# Shaping a Two-Helix Minibinder for a DUF6036 Protein

The target is a DUF6036 domain-containing protein from Thermoleophilia: MTRREVPLDAAQILRELDRHRVAYVVVGGLAAQAHGHVRTTQDLDMVPEPTPGNLERLAHALADLGARPAGTMAPAAPGAAELRREDVTSLDTDAGGVDVHRAPPGAAPYADLRARALVLDVAGARVAFAGLDDLIAMKRASGRPIDRSDVIALTEGEAEA

The starting design is a 63-residue minibinder: NKRKELRAEYLQFQLAFNFALQKLEKKEEKGEGKKEVSAKIRSLRKRFRERFRRFRRRLRRLR

Predicted structure:
């Protein structure tokens, strides 16, 4: 796995998304942290509301963060069409790595994912994180070693709470 | 509700810890002050574990 060059300032990314009124749900490792998992994560993973207007707001927020395709020096930030078309858009930003997912394996449709989300006030914004069951389903569908490890931690941490 | 407020407080701490740790890890990769940087990383991880235990205790008390 390639390490990101810019340390992840998740708070800055979340503030910028809020400033642009982007509708989205945080998934992946950061969502696991919201449910009490202690491991660090290298990037912010998200599923945006798939409406054209929301994807335009997301594109503007990413441009303001200096987004470019991961591992590149000079390309322009993605537009809404690319965000709608690609399964995953992997980006480097001035605040760290961002992966934008259209429909991750195991994910419910956006409306259901959002309805079940854990909403927390973080970084001066109200942020939706995938609900525990949805998060576990996505990690099981992904099946990577880190995802299997995350599932164990999430199920053990919930039992201890 | 109080449990959600506590989770938000803890998450905000985790974000700051994650950012600080990644900055130190980048210094370590560059080889700058290896022993001092490694000691700072160990200290930061120790403080995080202690803070995490406190937040877990507080969360249990809200049940």
């Amino acid at each position: 796995m390639t390490r990101r060059e810019v340390p992840l300032d998740a708070a800055q990314i979340l503030r910028e998304l809020d400033r642009h009124r982007v509708a989205y749900v945080v998934v992946g490792g950061l969502a696991a942290q919201a449910h009490g998992h202690v491991r660090t994560t290298q990037d912010l993973d998200m599923v945006p509301e798939p409406t054209p207007g929301n994807l335009e707001r997301l594109a503007h927020a990413l441009a303001d963060l200096g987004a470019r395709p991961a591992g590149t020096m000079a390309p322009a930030a993605p537009g809404a069409a690319e965000l709608r078309r690609e399964d995953v858009t992997s980006l480097d930003t001035d605040a760290g790595g961002v992966d934008v997912h259209r429909a991750p394996p195991g994910a419910a449709p956006y409306a259901d994912l959002r309805a079940r989300a854990l909403v927390l006030d973080v970084a001066g914004a109200r942020v939706a994180f995938a609900g525990l069951d949805d998060l576990i389903a996505m990690k099981r569908a992904s099946g990577r070693p880190i995802d299997r490890s995350d599932v164990i931690a999430l199920t053990e941490g919930e039992a201890e709470a | 509700n109080k449990r959600k407020e506590l989770r938000a407080e803890y998450l905000q701490f985790q974000l700051a810890f994650n950012f600080a740790l990644q900055k130190l890890e980048k210094k370590e990769e560059k080889g700058e002050g290896k022993k001092e940087v490694s000691a700072k990383i160990r200290s930061l991880r120790k403080r995080f574990r202690e803070r995490f235990r406190r937040f877990r205790r507080r969360l249990r008390r809200l049940r």

The binder's first helix runs along an extended site. Near its beginning, it meets a hydrophobic patch around the target's Ala34, Leu120, Val122 and Phe129. It then passes the target loop carrying Val38 and Thr40 and reaches the N-terminal stretch around Pro7. The second helix also leans on target Val38.

All structures and binding changes here are computed rather than measured. Each candidate is made from, and compared with, the best design so far, called the parent.

## 1. Q12E and L59M

What happens with Q12E in the first helix and L59M in the second?

Result: The pair is predicted to be helpful, and this candidate becomes the parent. Binder Glu12 keeps the glutamine's hydrogen bond to the backbone of target Ala123 and adds contact with Val122. Binder position 59 has no lasting target contact before or after, so Glu12 is the likelier contributor, though neither substitution is tested alone.

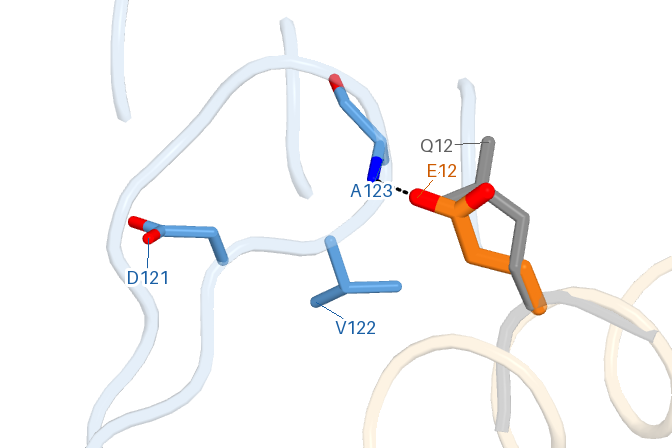
Q12E, with the old side chain in gray, the new one in orange, and target Asp121, Val122 and Ala123 in blue. Throughout, dashed lines are the polar contacts of just the one model drawn; some don't hold up in repeat predictions, and the text doesn't count them.

## 2. L11P, K23E and K26M

How does the first helix respond to L11P, K23E and K26M?

Result: The candidate is predicted to bind far more weakly. In the parent, Leu11 nestles among target Gln33, Ala34, Val122 and Phe129, while binder Lys23 and Lys26 touch target Pro7 and Glu5, respectively. The candidate cannot be placed reliably on the target. Proline is a natural suspect, since it lacks the backbone NH that a helix needs for hydrogen bonding.

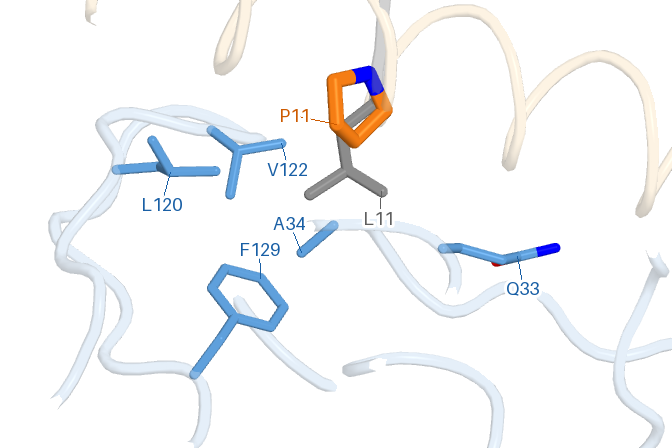
L11P, laid onto the parent's pose, with target Gln33, Ala34, Val122 and Phe129.

## 3. A8L and K26D

What do A8L and K26D do, toward opposite ends of the first helix?

Result: They are expected to hurt badly. The parent's Ala8 only grazes target Leu120 and Asp121, and its Lys26 lies against target Glu5. No trustworthy binding geometry emerges for the candidate. Leucine may crowd the interface, or aspartate may repel Glu5.

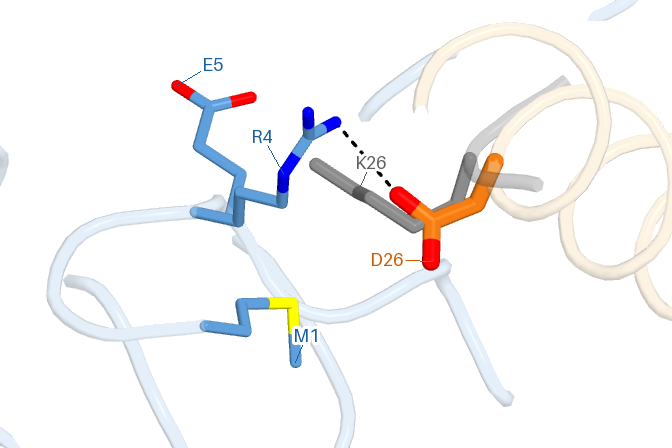
K26D beside target Met1, Arg4 and Glu5.

## 4. A8Y and K26R

What if the same positions take A8Y and K26R?

Result: Predicted binding is much weaker, and the placement is again too uncertain to read contacts from. Arginine preserves the positive charge near target Glu5, so charge reversal cannot explain this loss. Suspicion falls on the bulky ring replacing binder Ala8 beside target Leu120.

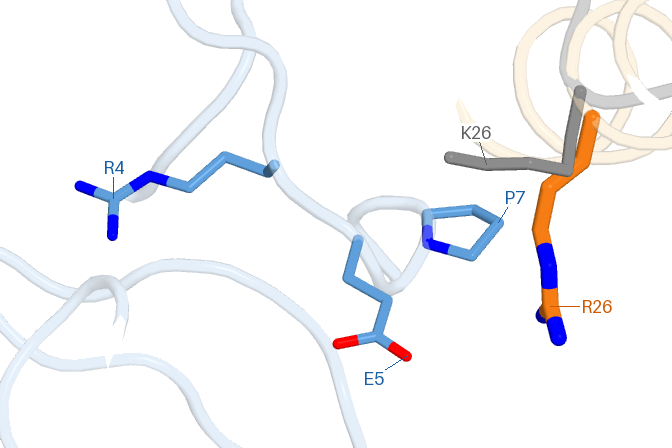
K26R with target Arg4, Glu5 and Pro7.

## 5. Q22L, K26E and F48I

How do Q22L and K26E fare alongside F48I in the second helix?

Result: The combination is predicted to be harmful. Binder Leu22 rests on target Pro7 and Leu8 but cannot make the glutamine's hydrogen bonds to the Leu8 and Thr41 backbones. Binder Glu26 leaves target Glu5 for Pro7, possibly repelled by the like charge, and binder Ile48 hardly reaches target Val38, which the phenylalanine contacts. Any of the three could contribute.

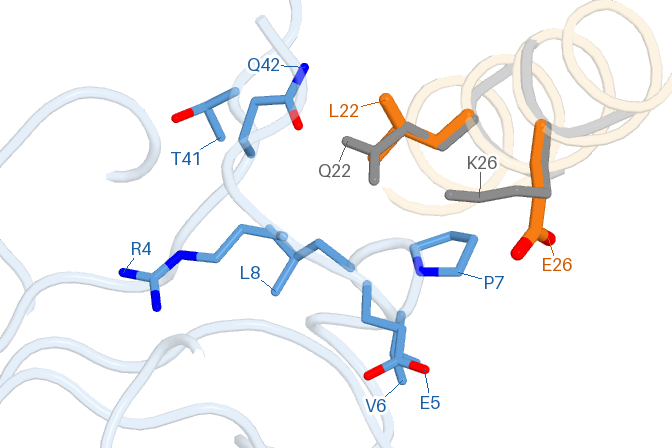
Q22L and K26E near target Glu5, Pro7, Leu8 and Thr41.

## 6. Q22L and F52H

What comes of pairing Q22L with F52H in the second helix?

Result: This candidate is predicted to bind more tightly, and both substitutions carry forward. Binder Leu22 again trades hydrogen bonds for nonpolar contact with target Pro7 and Leu8, while binder His52 keeps a ring against target Val38.

Binder Asn18 gains a hydrogen bond to target Gln33, and binder Leu15 loses touch with target Ala10. Both shifts also occur in candidate 5, so the opposite outcomes probably reflect the substitutions accompanying Q22L.

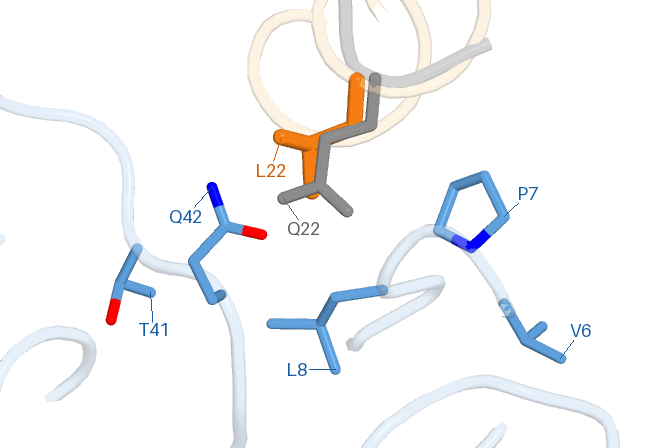
Q22L amid target Val6, Pro7, Leu8, Thr41 and Gln42.

## 7. K26L and R56L

What follows when K26L and R56L remove a positive charge from each helix?

Result: The pair is predicted to be harmless but no improvement, so the parent stays. The salt bridges from binder Lys26 to target Glu5 and from binder Arg56 to target Glu160 both disappear, and the leucines make little or no contact. Those bridges may be worth little, as is common where water competes for the charges.

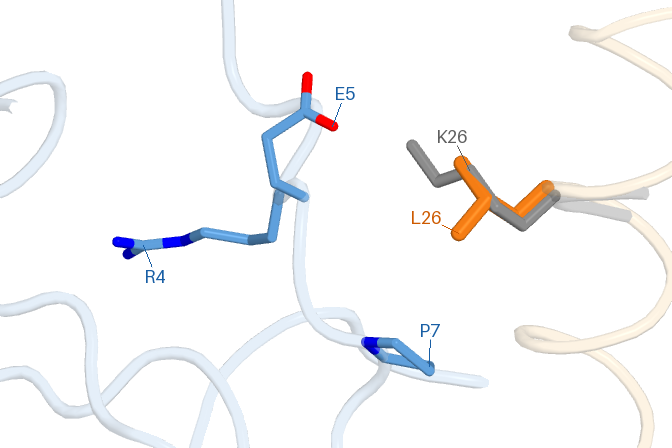
K26L next to target Arg4, Glu5 and Pro7.

## 8. F55Y and R56L

How does the second helix take the neighboring substitutions F55Y and R56L?

Result: Predicted binding is about the same, and neither is kept. Binder Tyr55 skims target Gly36 just as the phenylalanine does, with no evident partner for its hydroxyl. Binder Leu56 gives up the salt bridge to target Glu160, which again appears dispensable.

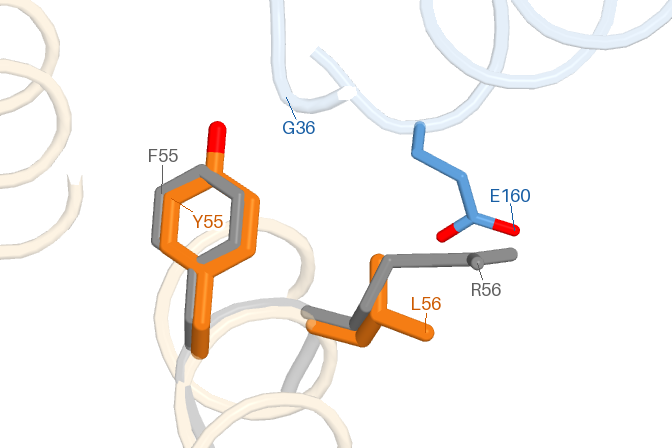
R56L and F55Y with target Gly36 and Glu160.

## 9. R3D and R7S

What is the effect of R3D and R7S, near the binder's N-terminus?

Result: They are predicted to be very harmful. Binder Arg7 lies against target Ala34, His35 and Leu120 and hydrogen bonds to the backbones of the first two. The short serine retains only Leu120, and binder Gln14 also loses its backbone bond to target His37. Binder Asp3 forfeits just a faint touch on target Ala161, so R7S seems the larger problem.

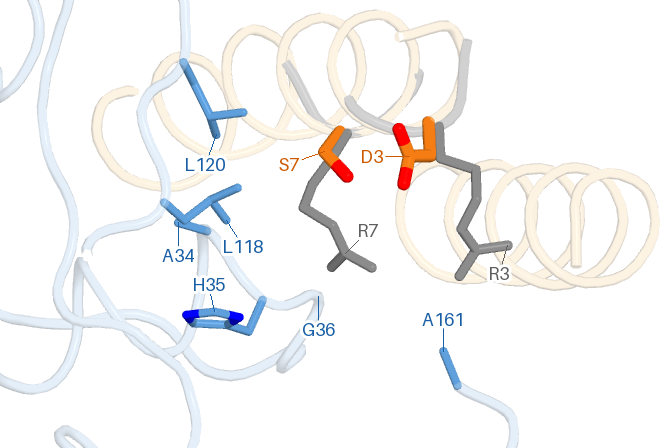
R7S and R3D with target Ala34, His35, Leu120 and Ala161.

## 10. L11Y and R63Y

What happens when L11Y and R63Y put tyrosines in the first helix and at the C-terminus?

Result: A large loss of binding is predicted. Binder Tyr11 meets the same target residues as the leucine, but binder Lys4 and Leu15 lose hold of target Leu120 and Leu30, respectively. The larger ring may wedge the helix away. Binder Tyr63 also loses the arginine's backbone hydrogen bonds to target Glu160 and Ala161, leaving the blame unresolved.

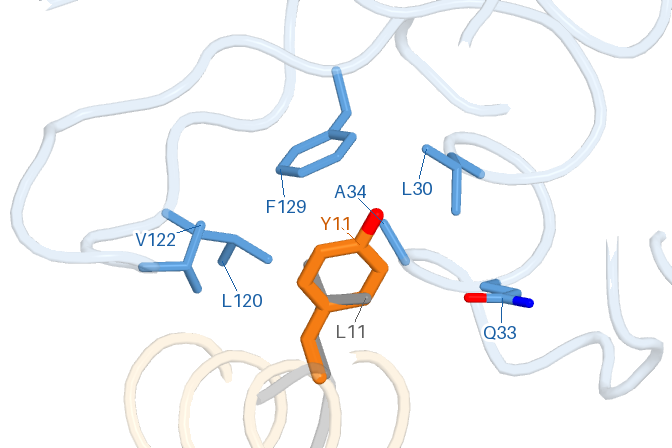
L11Y among target Leu30, Gln33, Ala34, Leu120, Val122 and Phe129.

## 11. A8I and E29Y

Where do A8I and E29Y, both in the first helix, lead?

Result: The candidate is predicted to bind more weakly. Binder Ile8 contacts target Leu120, as alanine does in this parent, and binder Tyr29 settles against target Arg3, which the glutamate only brushes. These contacts do not explain the loss, although binder Arg7 slips off target His35.

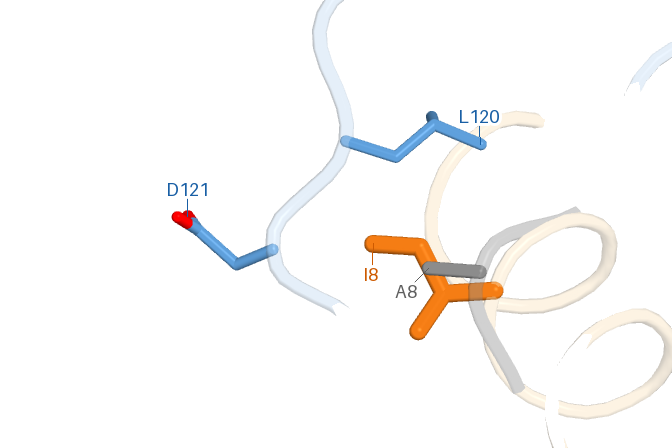
A8I beside target Leu120 and Asp121.

## 12. R3Y, R7Q and E29D

How does the binder fare with R3Y, R7Q and E29D?

Result: Together they are expected to hurt. Binder Gln7 touches target Leu118 and Leu120 but lacks the arginine's backbone bonds to Ala34 and His35. Binder Tyr3 and Asp29 lose only marginal contacts. Alongside candidate 9, this suggests that arginine's reach and hydrogen bond donors matter at position 7, though both candidates also replace binder Arg3.

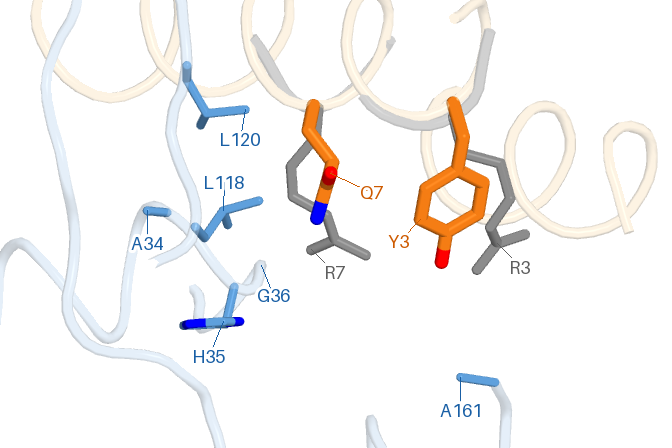
R7Q and R3Y with target Ala34, His35, Leu118, Leu120 and Ala161.

## 13. A20N and K40Q

What do A20N and K40Q, one new amide on each helix, do?

Result: No real change in binding is predicted, and the parent is retained. Neither binder position holds a contact with the target before or after, which probably explains the tolerance.

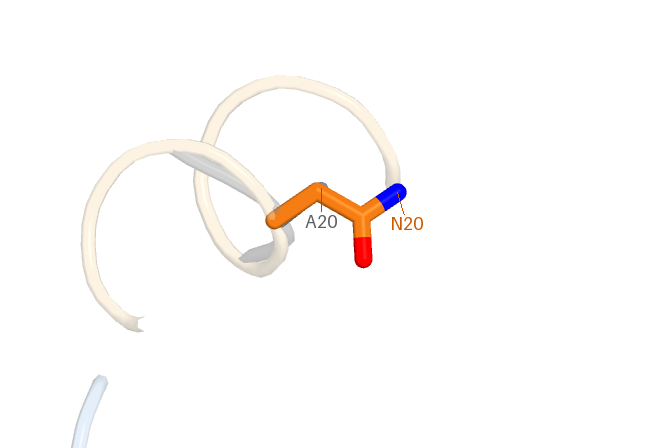
A20N, with no target residue close enough to draw.

## 14. N18Q and K26E

What about N18Q and K26E in the first helix?

Result: Binding is predicted to weaken. Binder Gln18 keeps the hydrogen bonds to target Gln33 and Thr41, but its extra length may displace its neighbors: binder Phe17 leaves target Thr40, and binder Leu15 shifts from target Leu30 to Ala10. Binder Glu26 loses the salt bridge to target Glu5. Candidate 7 tolerates that loss, so any cost here more likely comes from repulsion.

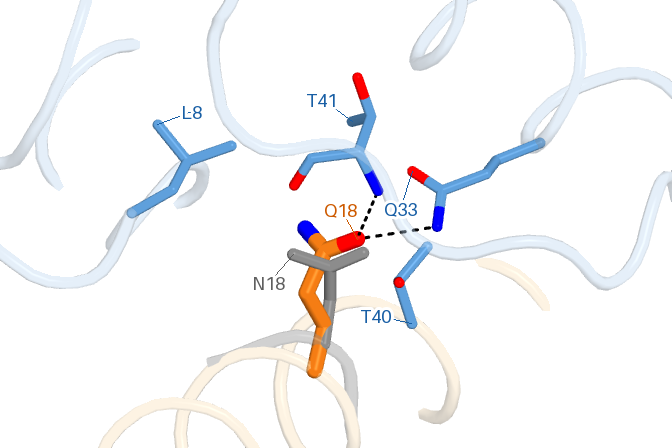
N18Q with target Leu8, Gln33, Thr40 and Thr41.

## 15. F48I and R63K

How do F48I and the C-terminal R63K affect the design?

Result: They are predicted to be harmless, without a gain, and are not kept. Binder Ile48 retains only a slight touch on target Val38, and binder Lys63 drops the arginine's bonds to target Glu160 and Ala161. That tolerance points toward L11Y as the trouble in candidate 10, and toward K26E in candidate 5.

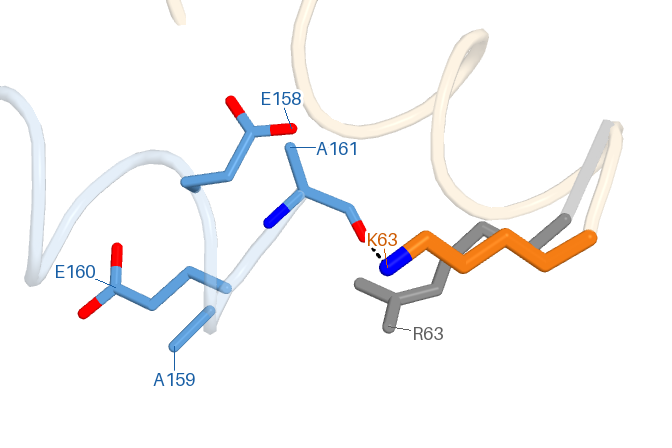
R63K near target Glu158, Ala159, Glu160 and Ala161.

## 16. Y10F, F17W and F48I

What happens when Y10F, F17W and F48I change three aromatic side chains?

Result: The candidate is predicted to bind more tightly and becomes the parent. Binder Phe10 sits against target Gly36 and Val38, whereas tyrosine scarcely reaches Val38. Binder Trp17 spreads its larger ring over target Val38, Arg39 and Thr40, where phenylalanine meets only Thr40. Binder Ile48 maintains contact with target Val38.

Nearby, binder Leu21 reaches target Thr40 and binder His52 hydrogen bonds to the backbone of target Gly36, although binder Gln14 loses its bond to target His37. Fuller coverage of this loop plausibly explains the gain, but no single substitution can claim it.

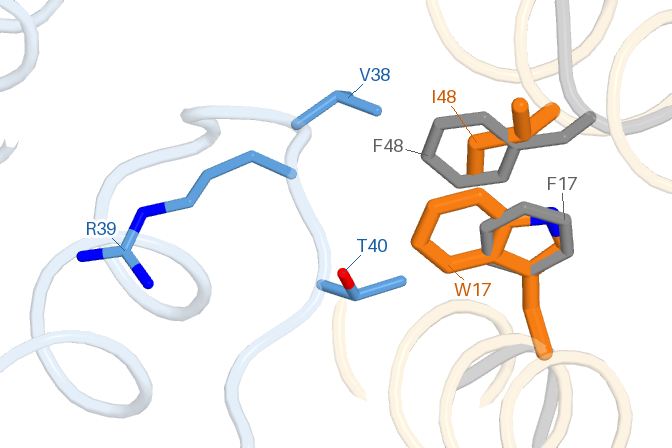
F17W and F48I with target Val38, Arg39 and Thr40.

## 17. E12D and F19R

What do E12D and F19R change along the first helix?

Result: Predicted binding holds about level, so the parent stands. Binder Asp12 keeps the backbone bond to target Ala123 and touches Val122. Binder Arg19 gives up the phenylalanine's contacts with target Pro7 and Leu8 but forms a salt bridge with Asp9, perhaps an even trade.

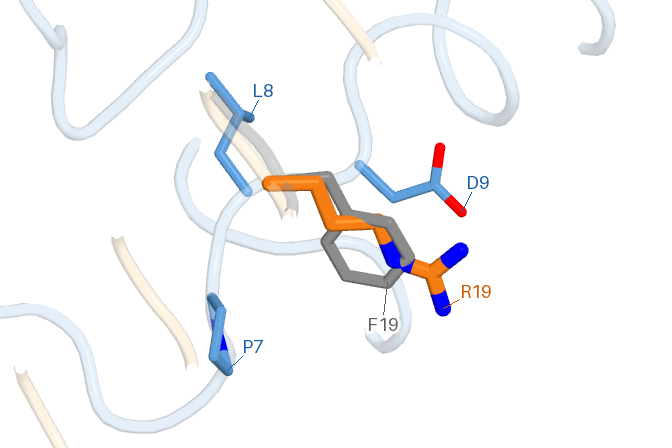
F19R beside target Pro7, Leu8 and Asp9.

## What this target wants

The best design is candidate 16, which carries Y10F, Q12E, F17W, Q22L, F48I, F52H and L59M. It has a confidently modelled interface and is predicted to bind far more tightly than the starting design.

Its sequence is: NKRKELRAEFLEFQLAWNFALLKLEKKEEKGEGKKEVSAKIRSLRKRIRERHRRFRRRMRRLR

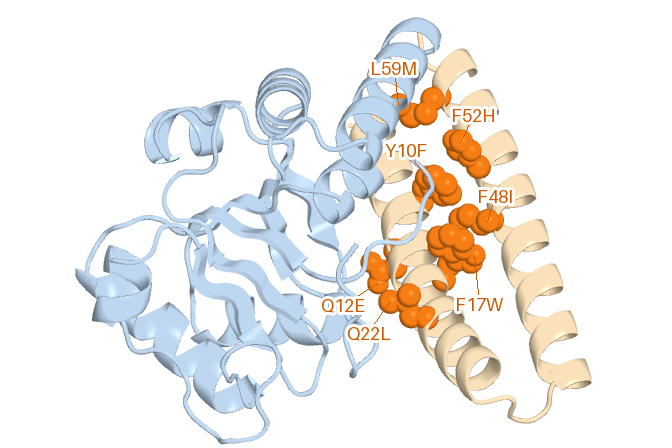
The final complex, with the target in pale blue, the binder in pale orange, and side chains that differ from the start as orange spheres.

The predictions favor a binder whose first helix carries most of the interface. At the target's hydrophobic patch, they favor binder Leu11, a small Ala8, and a long Arg7 that reaches the backbone of target His35. Either acidic residue suits binder position 12.

Along the target loop from Gly36 to Thr41, they favor broad coverage by the binder's aromatic Phe10 and Trp17, supported by Ile48 and His52, with Asn18 supplying hydrogen bonds. Near target Pro7, the best design uses nonpolar Leu22 and Phe19, though arginine appears workable at 19. The binder's Arg56 and Arg63 contacts seem optional.

The predictions disfavor proline or tyrosine at binder position 11, bulk at 8, shorter side chains at 7, and negative charge at 26, opposite target Glu5. Because every candidate combines substitutions, each of these preferences remains an inference.